# Design review: a minibinder against a glutamate synthase C-terminal domain protein

Target sequence: MSVRLRGTAGQSLGAFATQGLRLEVIGDANDYVGKGLSGGTIIVRPSAAAAFVAHENTIIGNTVLYGATSGKLFAAGQAGERLCVRNSGATAVVEGAGTNACEYMTGGRVVILGEVGDNFGAGMTGGMAFVYDPDGLFMDRVNPESLQVVRIGTSHWEAELKGLVEVHAEATDSALAARLLNEWDVEIGKFWQVVPTEIVPRLEMPLSDEEGAAADGGTPA

Starting binder: QTIDLNIYRYEDDDGRSGVLFGLPDEDELEDEDVREMIRELMRVMINRLREYDPEEADYYEEELENVSDEGLVRLLSIVFQAASEAAENAQ

Backbone model:
């Protein structure tokens, strides 16, 4: 079942979604989007009048996907603070986030195509994040305790990241995502992969073909 | 099949906020497929609400069975609010 909403959604949009529901908002939403999400797909994209610089503006509020267990969120714009806190299995693609993103995350996949706030990834014990960092600001924002923060070191992880960006671009018609995909060979070098150290041995693929990838990193392309 | 709805945010004098749904064209309620899609959306919300408050979910399930076709969109707004508040209050 697909539902398309035009306008400004209130708090807790899509928290009720389950497998088989596709909920698209053309406009914006507020706090708690997808809180406790346990399936389905939420899409938030700007109206045509606002689309030109959407990635520079907030389109969903604070505490998005808090405690989510599964499902997907694609937002063509910035999220607020506490994105994906306690997420255990949901997939998200957003174009920026505030402070405390991915705090206490235990599972899932999160792609942030823009700047994050302070204390990124504090208490992460599972899941994985990819962060687009063209300006080299991310390493000052991440909480490094018990995390590996590396460049994309294998074709496997590059394909996973690119696949998520492709799905996001198709779902939201994101101008930012379209540009990144058009320039992918250059832009891939501007991403960080963020993984809790504890789960690295259990990953389906190594983070690097060479053990020195983290030592080579630290500054984006 | 996709249903299209307008969604309007409101805020009362006490600072509480909510949403109201509308159809882009009121004549869409004449379409049985549109009515059934609105009912199915409410069933998804009621089923989610049941995880937090089974008695309230039973109440809205009965309301859904008894609602007139003309009342569907108003009931959707009410059920949406109830499901959203339950999810918001869950820790």
């Amino acid at each position: 079942m697909s539902v398309r909403l035009r306008g400004t959604a209130g708090q807790s949009l899509g928290a009720f979604a389950t497998q088989g529901l596709r909920l698209e908002v053309i406009g914006d939403a507020n706090d708690y989007v997808g809180k406790g999400l346990s399936g389905g797909t939420i899409i938030v994209r700007p109206s045509a009048a606002a689309a030109f610089v959407a990635h520079e503006n907030t389109i969903i509020g604070n505490t998005v996907l808090y405690g989510a267990t599964s499902g997907k969120l694609f937002a063509a714009g910035q999220a607020g603070e506490r994105l994906c806190v306690r997420n255990s299995g949901a997939t998200a693609v957003v174009e920026g986030a505030g402070t405390n993103a991915c705090e206490y995350m235990t599972g899932g996949r999160v792609v942030i195509l823009g700047e994050v706030g302070d204390n990124f990834g504090a208490g992460m014990t599972g899941g994985m994040a990819f962060v687009y960092d063209p300006d080299g600001l991310f390493m000052d924002r991440v909480n490094p305790e018990s995390l590996q923060v590396v460049r994309i070191g294998t074709s496997h992880w590059e394909a996973e990241l690119k696949g998520l960006v492709e799905v996001h671009a198709e779902a939201t018609d994101s101008a930012l995502a379209a540009r990144l995909l058009n320039e992918w060979d250059v832009e891939i070098g501007k991403f960080w992969q963020v993984v809790p150290t504890e789960i690295v041995p259990r990953l389906e693929m190594p983070l690097s073909d060479e053990e020195g990838a983290a030592a080579d990193g630290g500054t984006p392309a | 099949q996709t249903i299209d709805l307008n969604i309007y945010r409101y805020e009362d004098d006490d600072g509480r906020s909510g949403v109201l749904f509308g159809l882009p064209d009121e004549d869409e309620l004449e379409d049985e497929d549109v009515r059934e899609m609105i009912r199915e959306l409410m069933r998804v919300m009621i089923n989610r609400l049941r995880e937090y408050d089974p008695e309230e979910a039973d109440y809205y399930e009965e309301e859904l069975e008894n609602v007139s076709d003309e009342g569907l969109v108003r009931l959707l707004s009410i059920v949406f609010q109830a499901a959203s508040e339950a999810a918001e209050n869950a820790q």

The target was a glutamate synthase alpha subunit C-terminal domain-containing protein from Alphaproteobacteria. Its site comprised a strand running from M1 to T8, the loop from A9 to G20, and nearby L21, L23, Y32 and K35. The 91-residue binder paired its first strand with the target's strand and set its second and fourth helices against the surrounding surface.

All structures were modeled, and every effect on binding is a prediction drawn from them. Each step made substitutions in the parent sequence, meaning the best binder so far.

## The paired strand and the second helix

Step 1 combined L5→I, L41→Y and E88→R. Binder L5 had paired with the target strand, L41 had touched target M1, V3 and L21, and E88 had met target Y32 and K35. The variant was predicted to bind far less tightly. I5 and Y41 kept the old contacts, but binder F21 left target L5, and R88 traded the backbone bond to target K35 for a hydrogen bond to Q11. No single cause could be isolated.

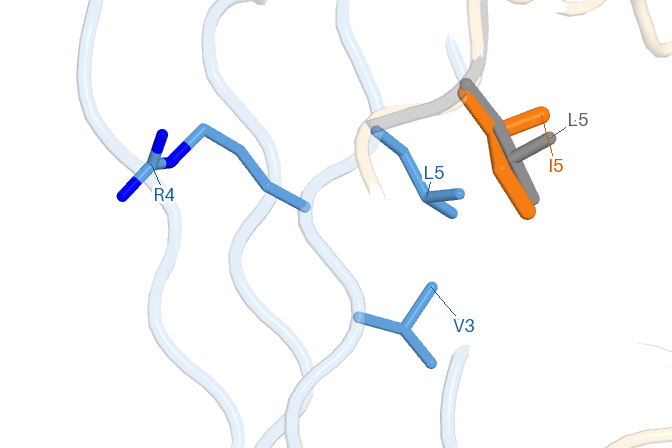
L5→I beside target V3, R4 and L5, with the old side chain gray, the new one orange and target residues blue. These views use one predicted model apiece and draw its polar contacts as dashes; the description keeps to bonds found in a majority of the models.

Step 2 made L41→F, in the same nonpolar patch, and R48→S, replacing an arginine that lay on target F16 and hydrogen-bonded to A15, G36 and S38. The modeled binder held the target more firmly and became the parent sequence. F41 touched target M1, V3 and F16, while S48 kept only the F16 contact. The ring may have filled the patch better, and the arginine's bonds appeared dispensable.

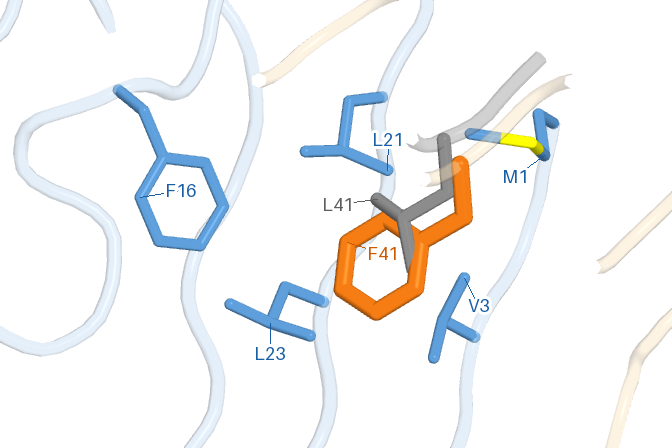
L41→F among target M1, V3, F16, L21 and L23.

Step 3 introduced I3→L, in the paired strand, and V44→F, where valine had only grazed target M1, F16, T18 and L21. Predicted binding improved, and both were carried forward. L3 kept its contacts, F44 settled against target M1, G20 and L21, and F41 reached L21 and L23. The larger ring probably filled space that valine had left empty, though it was not tested alone.

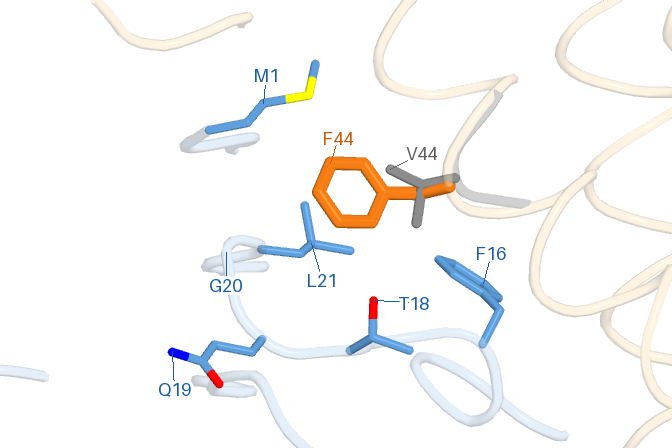
V44→F near target M1, F16, T18, G20 and L21.

Step 4 tried I7→V and A90→S. Binder I7 had rested on target L5, G7 and A9, and A90 had made a backbone bond to target K35. The computed interaction stayed about as strong, so the parent sequence stood. V7 lost target L5 but kept its backbone bond to R6, and S90 only brushed K35. Neither lost contact seemed essential.

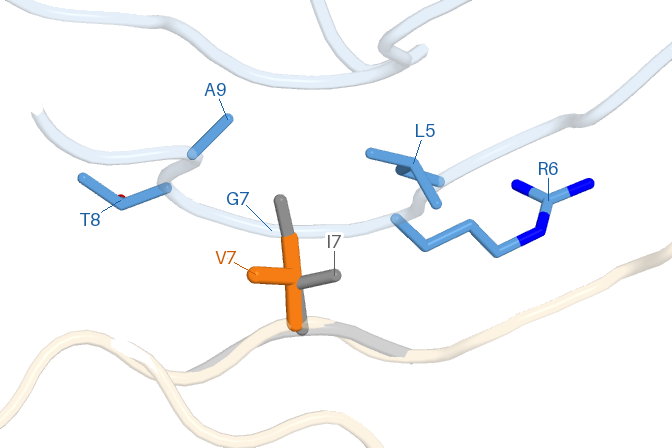
I7→V along target L5 to A9.

Step 5 paired I7→V with N47→D, at a position with no steady contact. Predicted affinity was roughly maintained. V7 now lay only on target G7, still bonded to R6, and D47 stayed clear. Backbone pairing apparently mattered more here than side-chain reach.

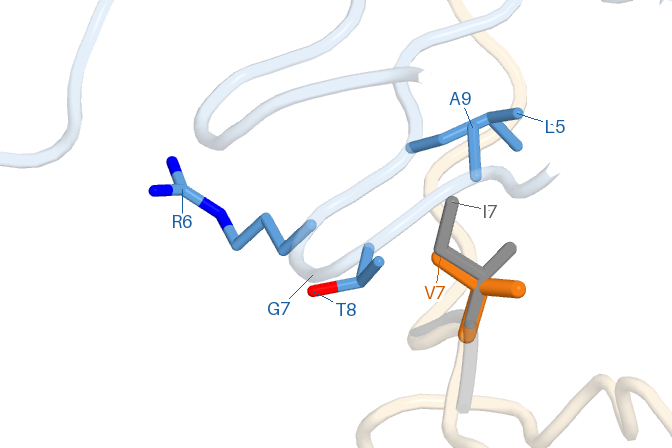
I7→V beside target L5, R6, G7, T8 and A9.

Step 6 made D4→N and F41→D. Binder D4 had formed a salt bridge with target R4, and F41 had sat among the target's nonpolar side chains. Expected affinity fell sharply, and no bound arrangement could be modeled with confidence. Burying a carboxylate would be costly, and asparagine cannot form the salt bridge, so either could have contributed.

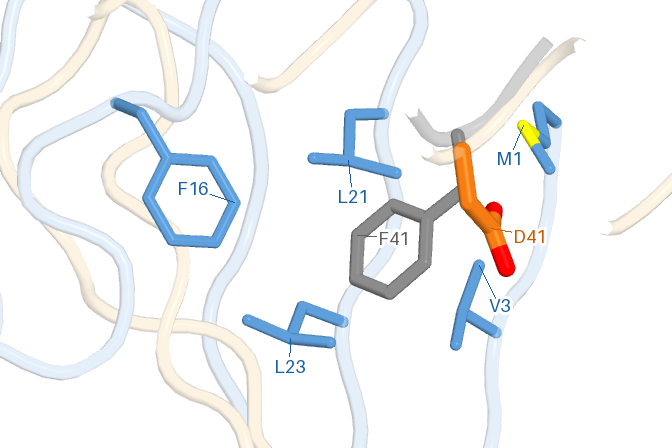
F41→D laid onto the parent's pose, with target M1, V3, F16, L21 and L23.

## The loop around target F16

Step 7 brought in S17→E, Y52→I and V73→M, all at positions lacking steady target contact. The variant was predicted to bind more tightly and became the parent sequence. Only I52 reached the target, at F16. Binder S48 gained a hydrogen bond to that residue's backbone, and S84 bonded to target Q11 and S12, while F41 left F16 and L21. A compact nonpolar residue at 52 may have helped the loop settle, although credit remained shared.

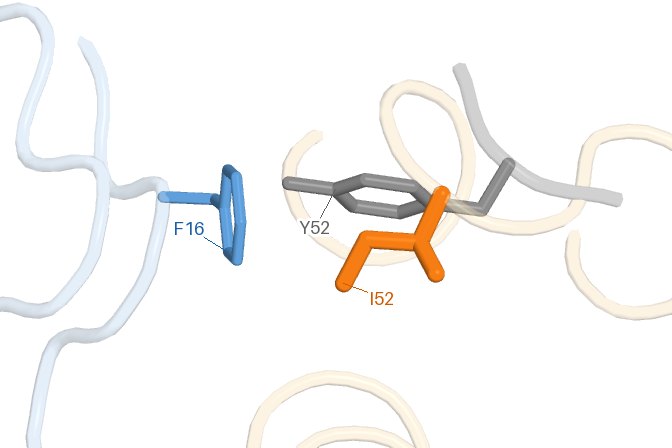
Y52→I next to target F16.

Step 8 combined E11→I and G18→R, both away from the target, with F80→Y, whose ring had skimmed target L5, A9 and L13. The modeled hold was about as firm, and none was kept. Binder Y80 and R9 both hydrogen-bonded to the backbone of target A9, perhaps only repaying the cost of displacing water.

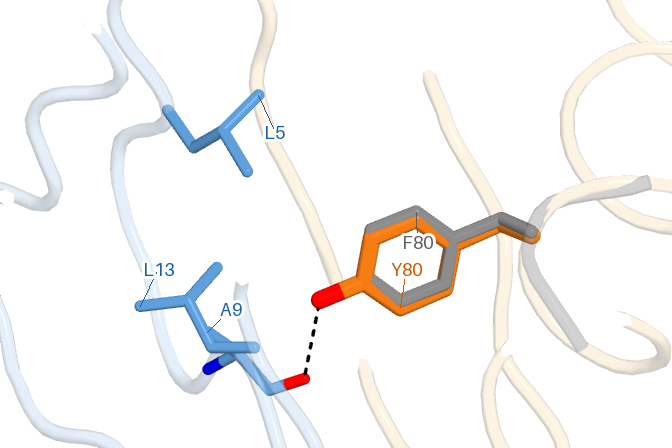
F80→Y near target L5, A9 and L13.

Step 9 made E40→D and A87→G. Binder E40 had touched target M1, and A87 had touched target F16 and bonded through its backbone to K35. Predicted binding was essentially unchanged. D40 still met M1, and G87 kept the backbone bond while losing F16, suggesting that the methyl group added little.

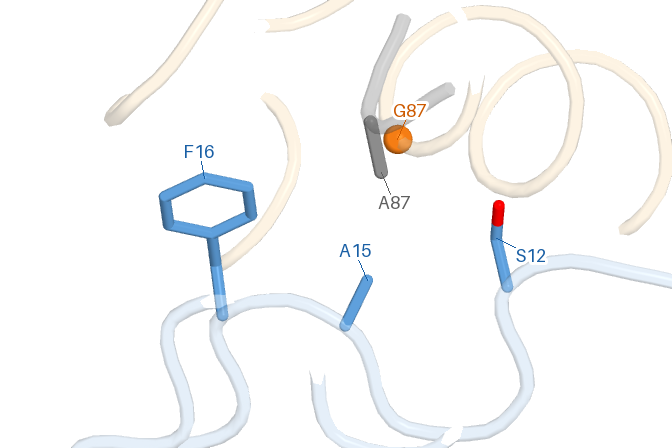
A87→G beside target S12, A15 and F16.

## The patch around target M1

Step 10 tried Q1→K, where glutamine had hardly reached target S2, and E40→S, beside target M1. The computed interaction kept roughly the parent's strength. Both contacts persisted, so position 40 seemed to need neither length nor charge.

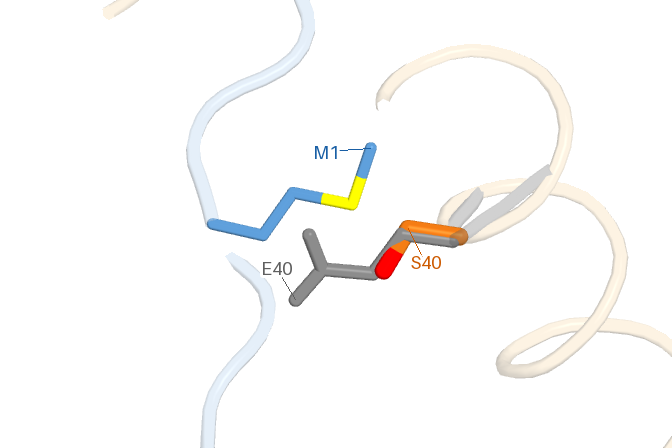
E40→S next to target M1.

Step 11 made D4→T, at the salt bridge to target R4, and F41→I, where the ring had covered target M1, V3 and L23. Predicted affinity was much worse. T4 merely lay against target R4 and R6, I41 fell short of L23, and binder L3 lost its contact with target V3. Lost charge pairing and poorer filling were both plausible causes; as in step 6, they could not be separated.

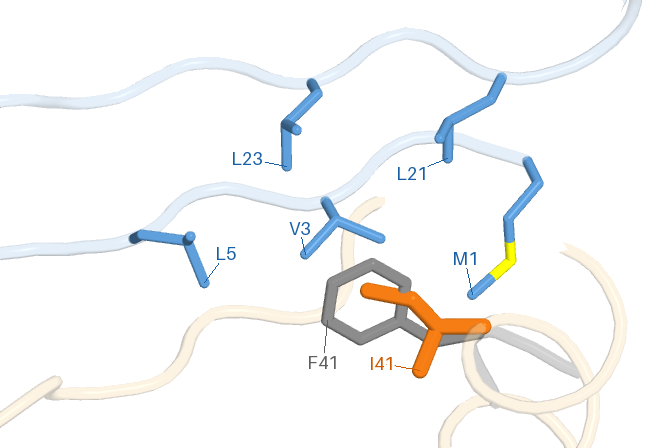
F41→I among target M1, V3, L5, L21 and L23.

## The fourth helix and the strand edge

Step 12 introduced S84→M and E88→V. Binder S84 had hydrogen-bonded to target Q11 and S12, and E88 had met target Y32 and K35. Expected affinity stayed about level. M84 rested on Q11 and S12, and V88 on Q11 and Y32, so nonpolar contact may have made up for the lost hydrogen bonds.

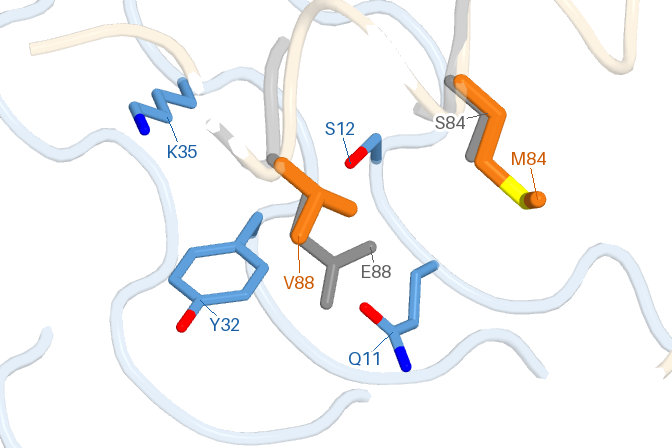
S84→M and E88→V with target Q11, S12, Y32 and K35.

Step 13 combined L3→R, I7→V and F21→Y. Binder L3 had lain on target V3, while I7 and F21 had both touched target L5. The variant was predicted to bind far less tightly, and its placement was unreliable. Because I7→V had been tolerated before, the likelier causes were the charge at 3 or the hydroxyl at 21, each facing nonpolar surface.

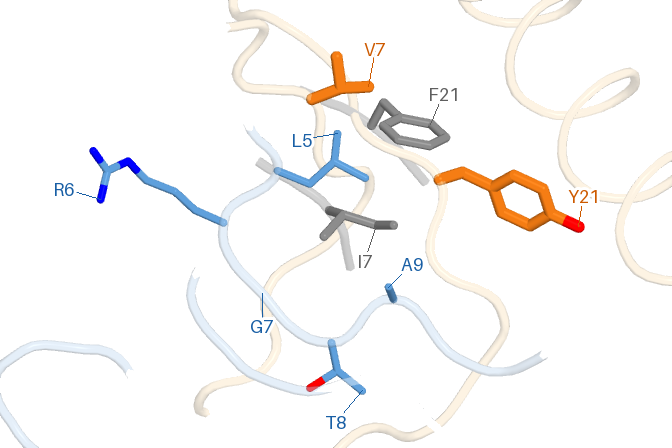
I7→V and F21→Y laid onto the parent's pose, along target L5 to A9.

Step 14 made D33→T and E55→K, neither in steady contact, and A87→V, beside target F16 and K35. The modeled binder held on about as firmly. V87 touched target S12, A15 and F16 but lost the K35 bond, and binder E88 left target Y32. Gains and losses probably balanced.

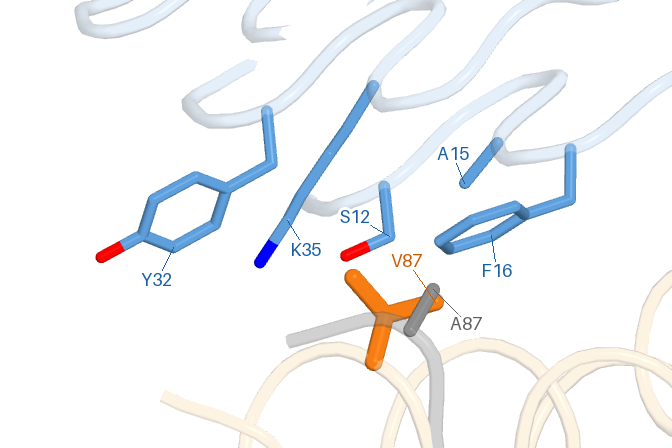
A87→V with target S12, A15, F16, Y32 and K35.

## The helices flanking target F16

Step 15 tried S48→V and I52→L. Both old residues had touched target F16, and the serine had also bonded to its backbone. Predicted binding was little changed. Both replacements stayed on F16, while binder F44 shifted from target M1 and G20 toward A17 and T18. Covering F16 seemed to count for more than the hydrogen bond.

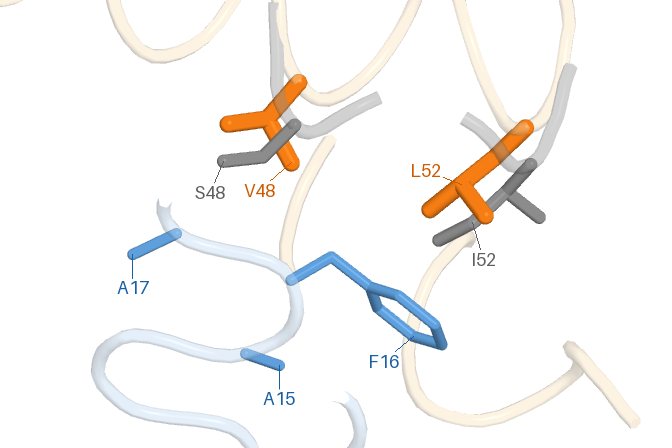
S48→V and I52→L near target A15, F16 and A17.

Step 16 made A87→E and E88→N, whose old residues had touched target F16 and Y32, respectively, and bonded to K35. The computed interaction lost strength. E87 met only target A15, N88 bonded to target S12, and binder I52 left F16. Since glycine and valine had been tolerated at 87, a longer, charged side chain may have disturbed the loop, though N88 could also have contributed.

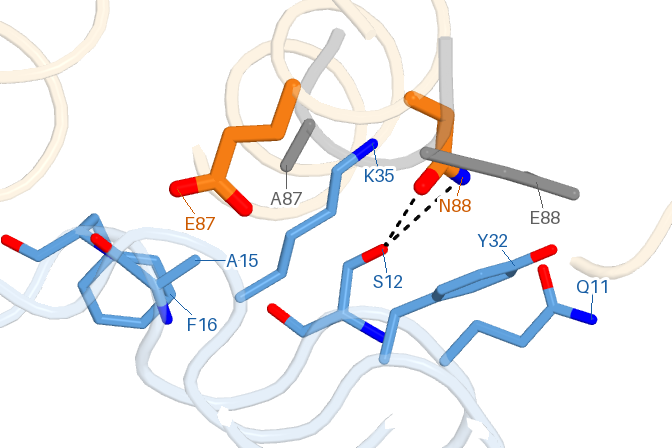
A87→E and E88→N with target Q11, S12, A15, F16, Y32 and K35.

Step 17 paired F44→M with the reversion I52→Y. Binder F44 had covered target M1, G20 and L21, and I52 had touched target F16. Predicted affinity worsened. M44 missed G20, Y52 made no steady contact, and binder S84 lost its bonds to the target loop. This mirrored step 7 and supported an aliphatic residue at 52, although losing the ring at 44 may also have mattered.

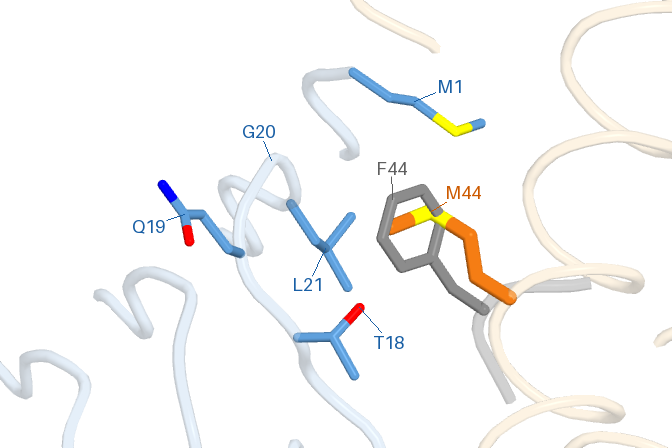
F44→M near target M1, T18, Q19, G20 and L21.

## The resulting interface

The best design came from step 7 and carried I3→L, S17→E, L41→F, V44→F, R48→S, Y52→I and V73→M. It was predicted to bind far better than the starting binder, with a confidently modeled interface.

Final binder: QTLDLNIYRYEDDDGREGVLFGLPDEDELEDEDVREMIREFMRFMINSLREIDPEEADYYEEELENVSDEGLMRLLSIVFQAASEAAENAQ

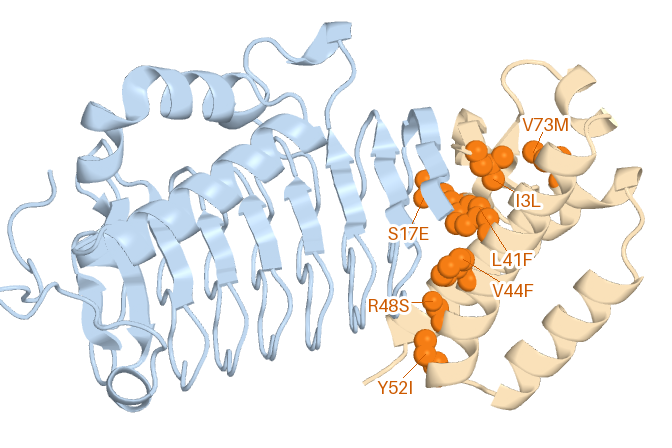
The whole final complex, with the target pale blue, the binder pale orange and side chains that differ from the start as orange spheres.

The predictions favored backbone pairing through binder positions 3, 5 and 7, with aliphatic side chains there, F21 against target L5, and D4 opposite target R4. They favored phenylalanines at binder 41 and 44 over the patch formed by target M1, V3, L21 and L23. Target F16 was best served by serine or valine at binder 48 and isoleucine or leucine at 52, with a small uncharged residue at 87. Binder positions 1, 40 and 84 appeared permissive.

The changes to avoid, all inferred from combined substitutions, were removing the acid at 4, placing charge at 3, 41 or 87, replacing either phenylalanine at 41 or 44, adding a hydroxyl at 21, restoring tyrosine at 52, and using arginine or asparagine at 88. Overall, the models favored well-filled nonpolar surface beside an intact strand pairing, and extra hydrogen bonds alone brought no clear gain.